The target is a bacterial cupin domain-containing protein. The site on it is a patch of beta strands and the loops that join them, and the binder is a nanobody (VHH) of 121 residues.

Target sequence: MKKIILALGLLTTFVSTGVYAQQSGVKRTDLQRHPLEAVGYETIQARIDLAPGTAVGMHSHPGEEVIYVLEGIFEYQLEGEKPVVLKAGEVLFIPAGKNHSAKNIGTGKASELATYIVRKDKPLLVYKK

Starting nanobody sequence: EVQLVESGGGVVQPGGSLRLSCAASGFTFSDNSLYWYRQAAGIERELIASINSEGITYYVDSVKGRFTISRDNSENTMYLQMNSLRAEDTGLYYCAALIWEEGGRFGLKYWGQGTLVTVSS

Co-folded model of the target and the binder:
């Protein structure tokens, strides 16, 4: 347990600042990235900010995504499922490889904490063709 | 050029009904999600209802069961049927469209100018 706390201390040392805002109004801020004991896997945490009136189209990840909504109102659409509307404090699990979209449906900024459990050797984002 | 033009606002007594329309042009209407928002005096604009390209709807609790959002893709028009109106429904009603760009990789929302609904006894 104390080694896990020490790993959190390393978070502040190794966090990439993710300085490039996307012109689409979607900003990704990398928070931490660590290899897992499961061989070939890593965990990534990022904050995803959607400017008012913006959305991210259908995409997938090479592993699971666990979402905690930090601010605003999101509409998430998992492919083949009914959309869900989530606000601050609410959570969503996205299965590995599942295509999904996220829309900011409020009037201010919307932010989520995304935790990924993914293959190290694959691109994190794969947009649906 | 994207245009969204609301109409159908007016003055109505509590318990009455109104039907709002949003006429759209300048984009492929059927591909995109559409929204109704309202803004009461002194309050930030709030989402009240949405309808996606497949016709799936969402309503906030305060209007659920009283308001019905719909779309007519052949007329490029979205509607809001408002029944059992209350004083708290008074406000400026905006339509909005989320338009997909760059091959569907991101969406941007566009707004109409609003139509006024006044519910007064």
């Amino acid at each position: 347990m104390k080694k896990i706390i020490l790993a959190l201390g390393l978070l502040t040392t190794f966090v990439s600042t993710g300085v490039y805002a996307q012109q689409s109004g979607v900003k990704r801020t990398d928070l931490q990235r660590h290899p897992l004991e499961a061989v070939g896997y890593e965990t990534i945490q990022a904050r995803i900010d959607l400017a008012p009136g913006t959305a991210v189209g259908m995409h997938s990840h090479p592993g699971e995504e666990v979402i905690y909504v930090l601010e605003g109102i999101f509409e998430y659409q998992l492919e083949g499922e009914k959309p869900v509307v989530l606000k601050a404090g609410e959570v969503l699990f996205i299965p590995a490889g599942k295509n999904h979209s996220a829309k900011n449906i409020g009037t201010g900024k919307a932010s989520e904490l995304a935790t990924y459990i993914v293959r190290k050797d694959k691109p994190l984002l794969v947009y649906k063709k | 050029e994207v245009q969204l033009v609301e109409s159908g606002g007016g003055v109505v007594q509590p318990g009455g009904s109104l039907r709002l329309s949003c006429a759209a042009s300048g984009f492929t209407f059927s591909d995109n999600s559409l929204y109704w928002y309202r803004q009461a005096a002194g309050i930030e604009r709030e989402l009240i209802a949405s309808i996606n390209s497949e016709g799936i709807t969402y309503y906030v609790d305060s209007v659920k069961g009283r308001f019905t959002i719909s779309r007519d893709n052949s007329e490029n028009t979205m509607y809001l049927q408002m029944n059992s109106l209350r004083a708290e429904d008074t406000g400026l009603y905006y339509c909005a469209a989320l338009i997909w760009e760059e091959g569907g990789r991101f969406g941007l929302k566009y707004w109409g100018q609003g139509t006024l609904v006044t519910v007064s006894s």

All complexes described here are computed models, and the binding outcomes drawn from them are predictions, not measurements. Residues are numbered sequentially along each chain, without an antibody numbering scheme.

In the starting model, the binder's CDR3 runs along target residues G53 to G57, pairing with them through backbone hydrogen bonds. CDR1 reaches target K103 and I105, CDR2 lies against target P83 and V85, and framework residues meet target I105 and T107. Each variant adds one mutation to the baseline, the best design so far, and is ranked against it.

## Variant 1: L108T

L108T, in CDR3, ranks far lower than the starting baseline. The leucine only grazes target G53 and T54, and the threonine variant cannot be placed on the target with confidence. Such light contact does not explain so large a drop. One possibility is that leucine helps hold CDR3 in shape, a job that a shorter, more polar side chain does poorly.

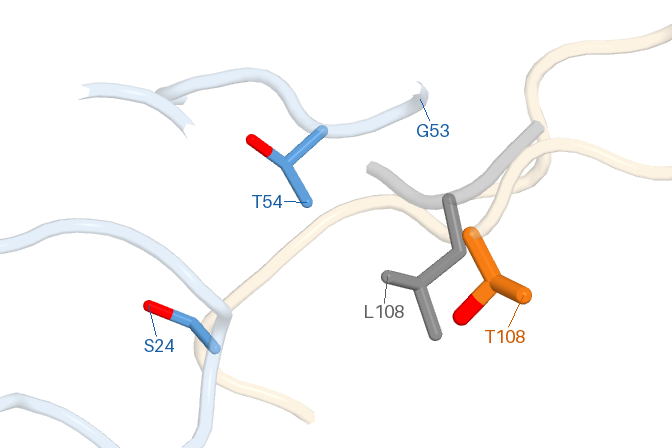
L108T laid onto the baseline pose near target S24, G53 and T54, with the old side chain in gray, the new one in orange and target residues in blue. Here and below, any dashes link polar atoms that lie close in one sampled model; some don't hold up in repeat predictions, and the text doesn't count them.

## Variant 2: G107Y

With G107Y, also in CDR3, predicted affinity is much lower. The glycine forms a backbone-to-backbone hydrogen bond with target A55, whereas the tyrosine variant has no reliable pose. Backbone pairing draws two chains close together, so there is probably no room here for an aromatic ring.

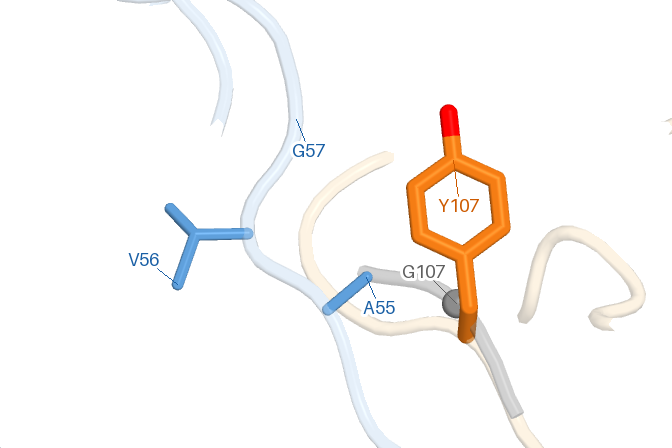
G107Y laid onto the baseline pose, beside target A55, V56 and G57.

## Variant 3: N52G

The CDR2 mutation N52G ranks lower. The asparagine sits at the edge of contact with target Q77 and P83, and without it the binder's placement becomes uncertain. Glycine removes a polar amide and makes the backbone more flexible, and either change could unsettle this side of the interface.

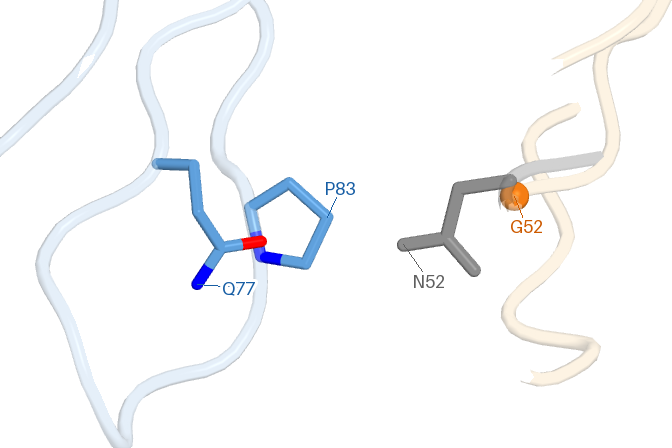
N52G superimposed on the baseline pose, with target Q77 and P83.

## Variant 4: L108G

L108G gives a far lower predicted affinity. The binder's leucine brushes target G53 and T54, and its removal leaves no dependable model of the complex. Threonine and glycine are very different residues, yet both give up hydrophobic bulk. Their shared result suggests that this bulk supports the binding shape of CDR3.

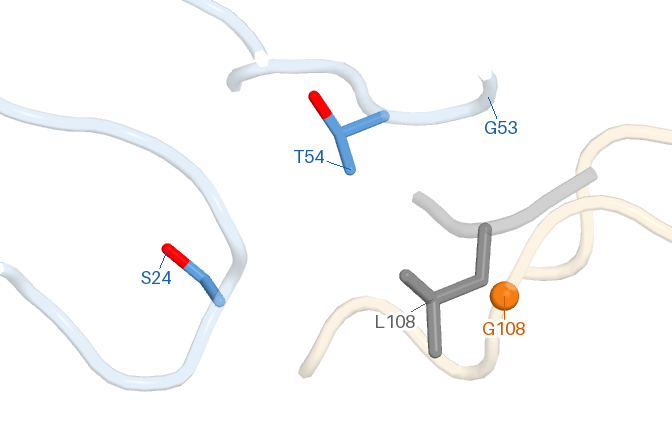
L108G laid onto the baseline pose, near target S24, G53 and T54.

## Variant 5: W100Y

Predicted affinity is lower for W100Y in CDR3. The tryptophan rests against target A55, V56, G57 and K103, bridging two segments of the target chain. The tyrosine variant yields no trustworthy pose, so its contacts cannot be read. Its ring is smaller and ends in a polar hydroxyl, a combination that may fit this surface poorly.

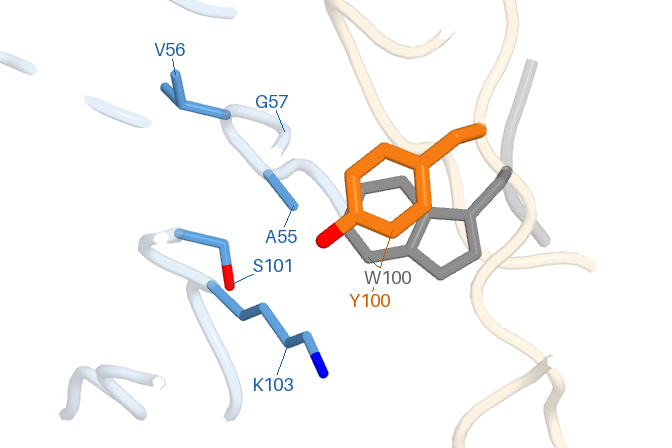
W100Y among target A55, V56, G57, S101 and K103.

## Variant 6: G107A

G107A ranks far below the baseline. The binder's glycine pairs with the backbone of target A55, and adding just a methyl group leaves the complex without a confident arrangement. Together with the tyrosine result, this suggests that the position lacks space for any side chain, or needs backbone angles that only glycine adopts easily.

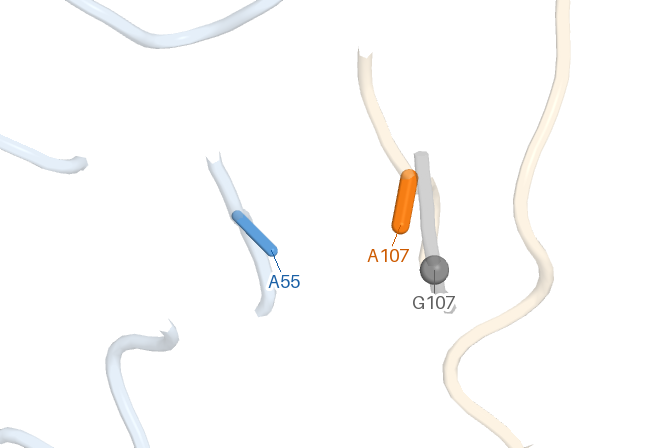
G107A next to target A55.

## Variant 7: G104M

G104M, in CDR3, lowers predicted affinity sharply. The glycine makes only glancing contact with target G57 and M58, and the methionine variant has no well-defined position on the target. The contacts offer little explanation. Glycine often permits tight turns, so it may serve the loop's shape here. The starting design remains the baseline.

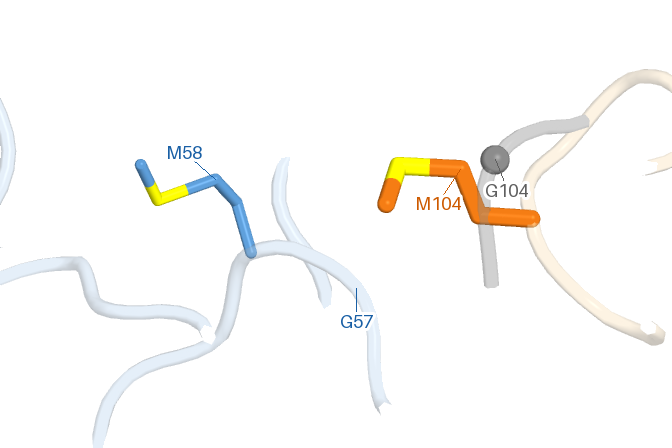
G104M superimposed on the baseline pose, with target G57 and M58.

## Variant 8: L98Y

L98Y, in CDR3, ranks higher and becomes the new baseline. The leucine touches target A55 and K103. Tyrosine keeps both contacts, extends to target G53, T54 and I105, and forms a hydrogen bond with the backbone of target N104. The gain plausibly comes from a longer side chain that both fills space and offers a polar tip.

Its neighbors adjust too. Binder Y35 leaves target I105, settles against target E75, and forms hydrogen bonds with E75 and K103. Binder S33 loses its bond to target K103, and binder Y37 loses its packing against target T107.

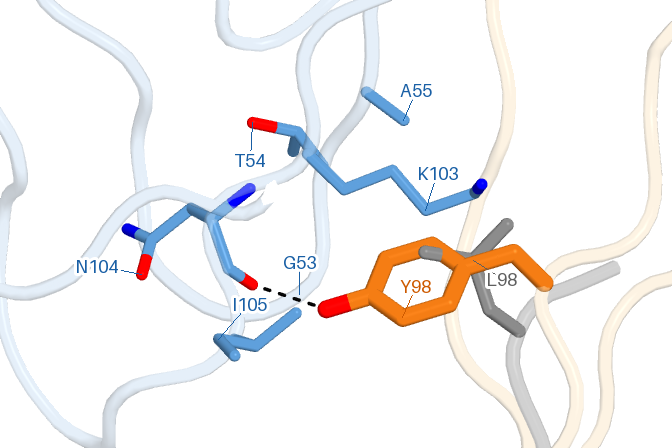
L98Y with target G53, T54, A55, K103, N104 and I105.

## Variant 9: I56W

With I56W in CDR2, predicted affinity is far higher, and the mutation joins L98Y in the baseline. Isoleucine and tryptophan both lie against target K82 and P83. The partners are the same, but the broad indole probably covers more of the proline ring and the lysine's hydrocarbon stem.

Elsewhere, binder S33, Y35 and Y37 regain their contacts with target K103, I105 and T107, respectively. Hydrogen bonds from binder Y35 to target K103 and from binder E44 to target T107 disappear, as does the contact of binder Y98 with target I105.

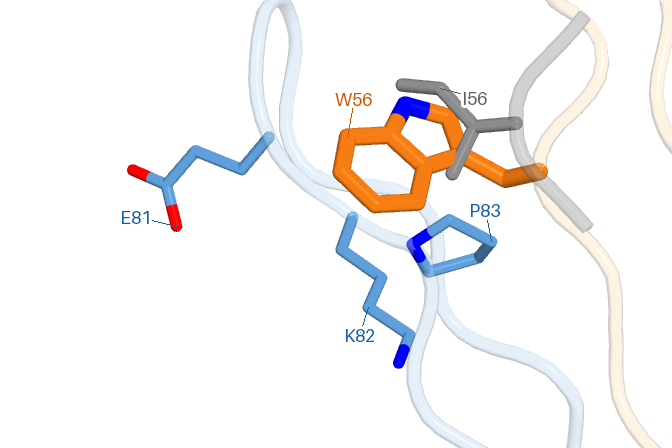
I56W beside target E81, K82 and P83.

## Variant 10: Y98T

Y98T ranks much lower. In the baseline, the binder's tyrosine contacts target G53, T54, A55, K103 and N104, with hydrogen bonds to the backbones of T54 and N104. Threonine retains only the K103 contact, and binder K109 also loses its bond to the backbone of target G106. Threonine has a hydroxyl too, but apparently lacks the reach to use it here.

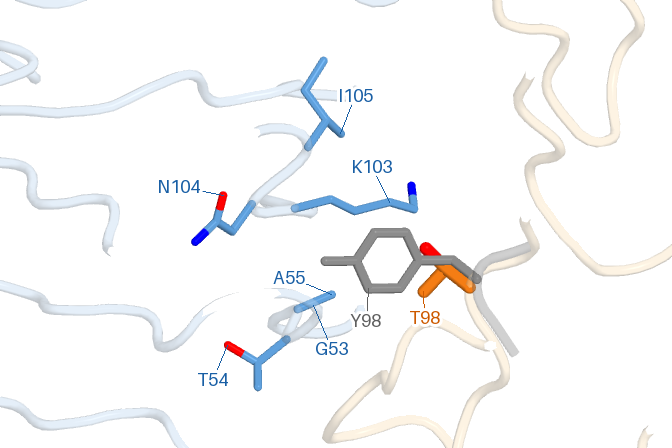
Y98T with target G53, T54, A55, K103, N104 and I105.

## Variant 11: K109D

Predicted affinity is far lower with K109D in CDR3. Both residues rest against target G53 and pair with its backbone, but aspartate lacks the lysine's hydrogen bond to the backbone of target G106. Binder Y98 also loses its bond to target T54 and its packing against A55, while binder Y37 slips off target T107. A short, negatively charged side chain may be unwelcome near backbone carbonyl oxygens, disturbing the residues around it.

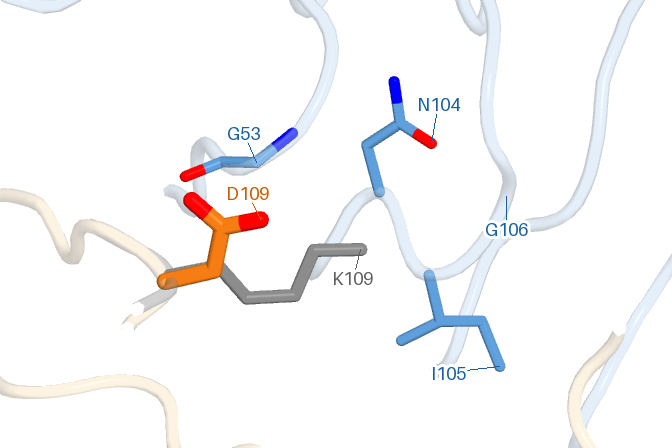
K109D near target G53, N104, I105 and G106.

## Variant 12: W100F

W100F leaves predicted affinity essentially unchanged, and the baseline keeps its tryptophan. Phenylalanine holds on to target A55, G57 and K103 but no longer reaches V56. Other contacts are traded: binder F106 gains target V26, for example, while binder S33 loses its bond to target K103.

A smaller aromatic ring therefore seems sufficient. That points to the hydroxyl as the likely trouble in W100Y, although the two mutations are made on different baselines.

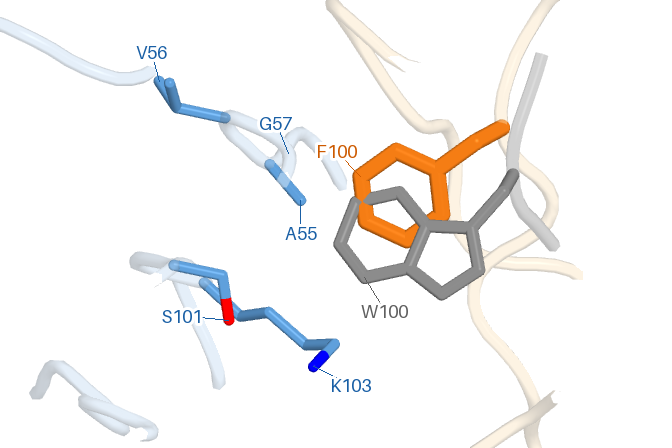
W100F among target A55, V56, G57, S101 and K103.

## Variant 13: G107D

G107D ranks far lower. The binder adopts a different pose, in which the glycine's backbone bond to target A55 is gone and the aspartate forms a salt bridge with target R33. As with tyrosine and alanine, a side chain here seems incompatible with the original backbone pairing. An attractive new contact can be a poor trade when it comes with a changed pose.

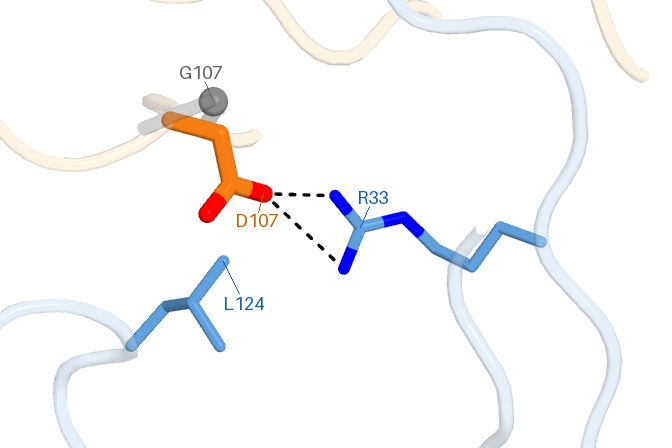
G107D with target R33 and L124, the baseline binder laid onto the new pose.

## Variant 14: G103K

The CDR3 mutation G103K ranks about level with the baseline and is not carried forward. The binder's glycine just brushes target K128, and the lysine that replaces it finds no consistent partner. It probably points into solvent, where a flexible, charged side chain costs little and adds little. Glycines within one loop can thus differ widely in what they tolerate.

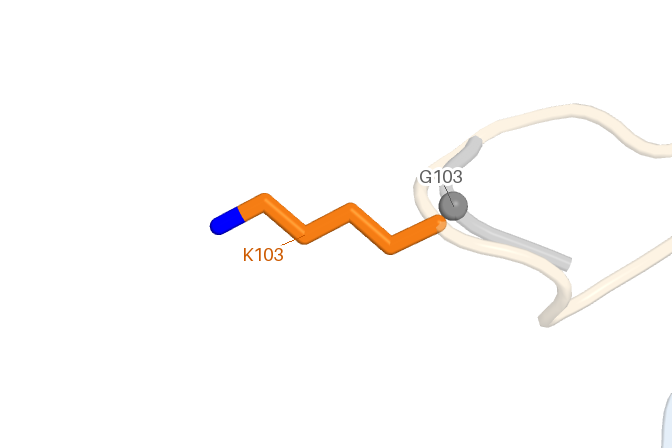
G103K on the binder, with no target residue close enough to be drawn.

## Variant 15: S33W

S33W, in CDR1, has a much lower predicted affinity. The serine's hydrogen bond to target K103 gives way to tryptophan packing against target E75, Q77, P83 and K103. Meanwhile, binder N52 loses a hydrogen bond to target Q77, and binder Y98 loses its bond to target T54 and its packing against N104. The large ring touches more of the target, but seems to do so by crowding out better interactions.

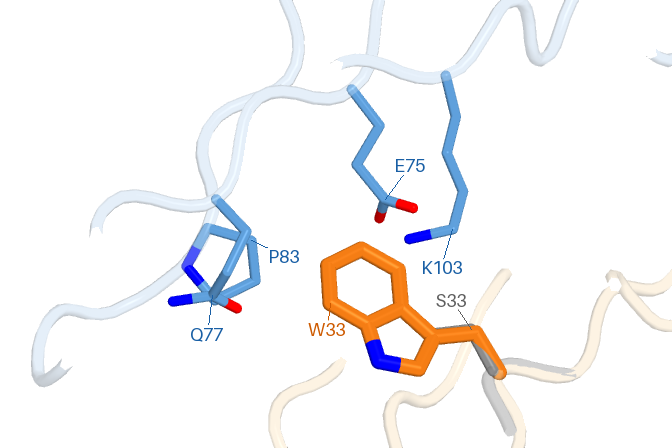
S33W with target E75, Q77, P83 and K103.

## Variant 16: G104R

G104R ranks lower than the baseline. Like the binder's glycine, the arginine only skims target G57 and M58, so the contacts do not account for the loss. Both a hydrophobic methionine and a charged arginine lower the ranking here, which fits the idea that the loop prefers glycine's backbone freedom.

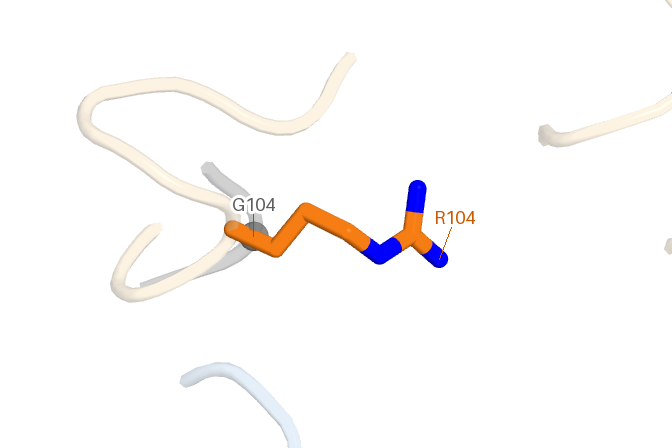
G104R on the binder, with no target residue near enough to be shown.

## Variant 17: K109L

Predicted affinity is higher with K109L, which joins L98Y and I56W in the baseline. Leucine preserves the packing and backbone pairing with target G53, and gives up the lysine's hydrogen bond to target G106. No new contact explains the gain, though a nonpolar side chain may be easier to shield from water here than a charged one. Since aspartate and leucine both forfeit the G106 bond, its loss alone is unlikely to explain the K109D result.

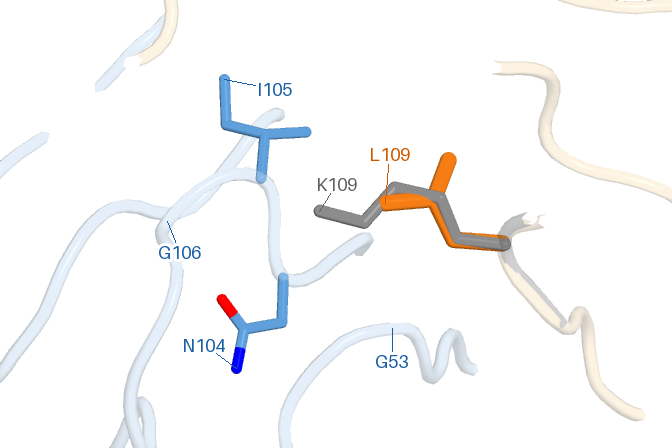
K109L near target G53, N104, I105 and G106.

## Variant 18: Y35H

Y35H, in CDR1, ranks far lower and is not kept. The tyrosine forms a hydrogen bond with target E75 and lies against both E75 and I105, while histidine scarcely reaches either. Although histidine is also aromatic and polar, it is probably too short to span the two target residues.

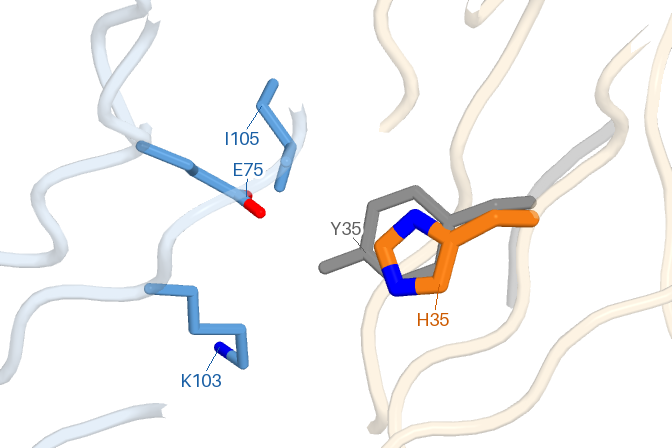
Y35H with target E75, K103 and I105.

## The resulting design

The best design overall is variant 17, which carries I56W, L98Y and K109L. It ranks far higher than the starting nanobody, and its interface is predicted with confidence.

Final nanobody sequence: EVQLVESGGGVVQPGGSLRLSCAASGFTFSDNSLYWYRQAAGIERELIASINSEGWTYYVDSVKGRFTISRDNSENTMYLQMNSLRAEDTGLYYCAAYIWEEGGRFGLLYWGQGTLVTVSS

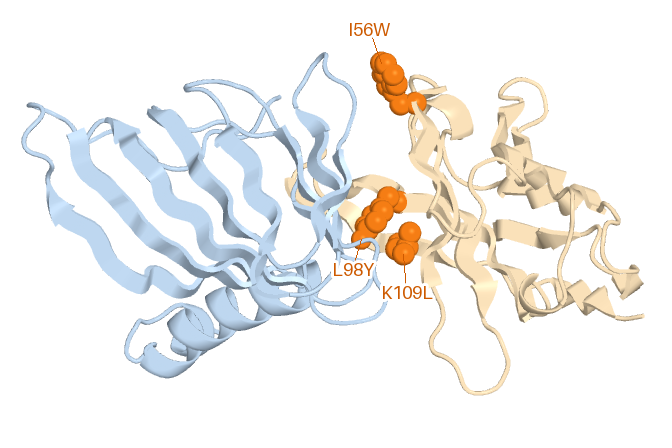
The whole final complex, with the target in pale blue, the binder in pale orange and the side chains from I56W, L98Y and K109L as orange spheres.

## What this target wants from a binder

The predictions favor a CDR3 that pairs closely with the target's backbone, with binder R105, G107 and L109 bonded to target G57, A55 and G53, respectively. Along this part of the binder, they favor glycine at 107 and 104 and leucine at 108 and 109. Positions 104 and 108 matter despite hardly touching the target, perhaps because they shape the loop, whereas binder position 103 accepts lysine without benefit.

Around that pairing, the models favor aromatic side chains on the binder. Tyrosine at 98 reaches the backbone of target T54 and N104, and tyrosine at 35 spans target E75 and I105. Tryptophan at 56 covers target K82 and P83, and either tryptophan or phenylalanine serves at 100. Small polar residues suit binder positions 33 and 52, near target K103 and Q77. Binder Y37, R45, L47, Y58 and F106 complete the modeled interface, though no variant tests them.

On the binder, the predictions argue against any side chain at 107, long ones at 104, a negative charge at 109, a bulky ring at 33, tyrosine at 100, and shorter residues at 35, 52, 98 or 108.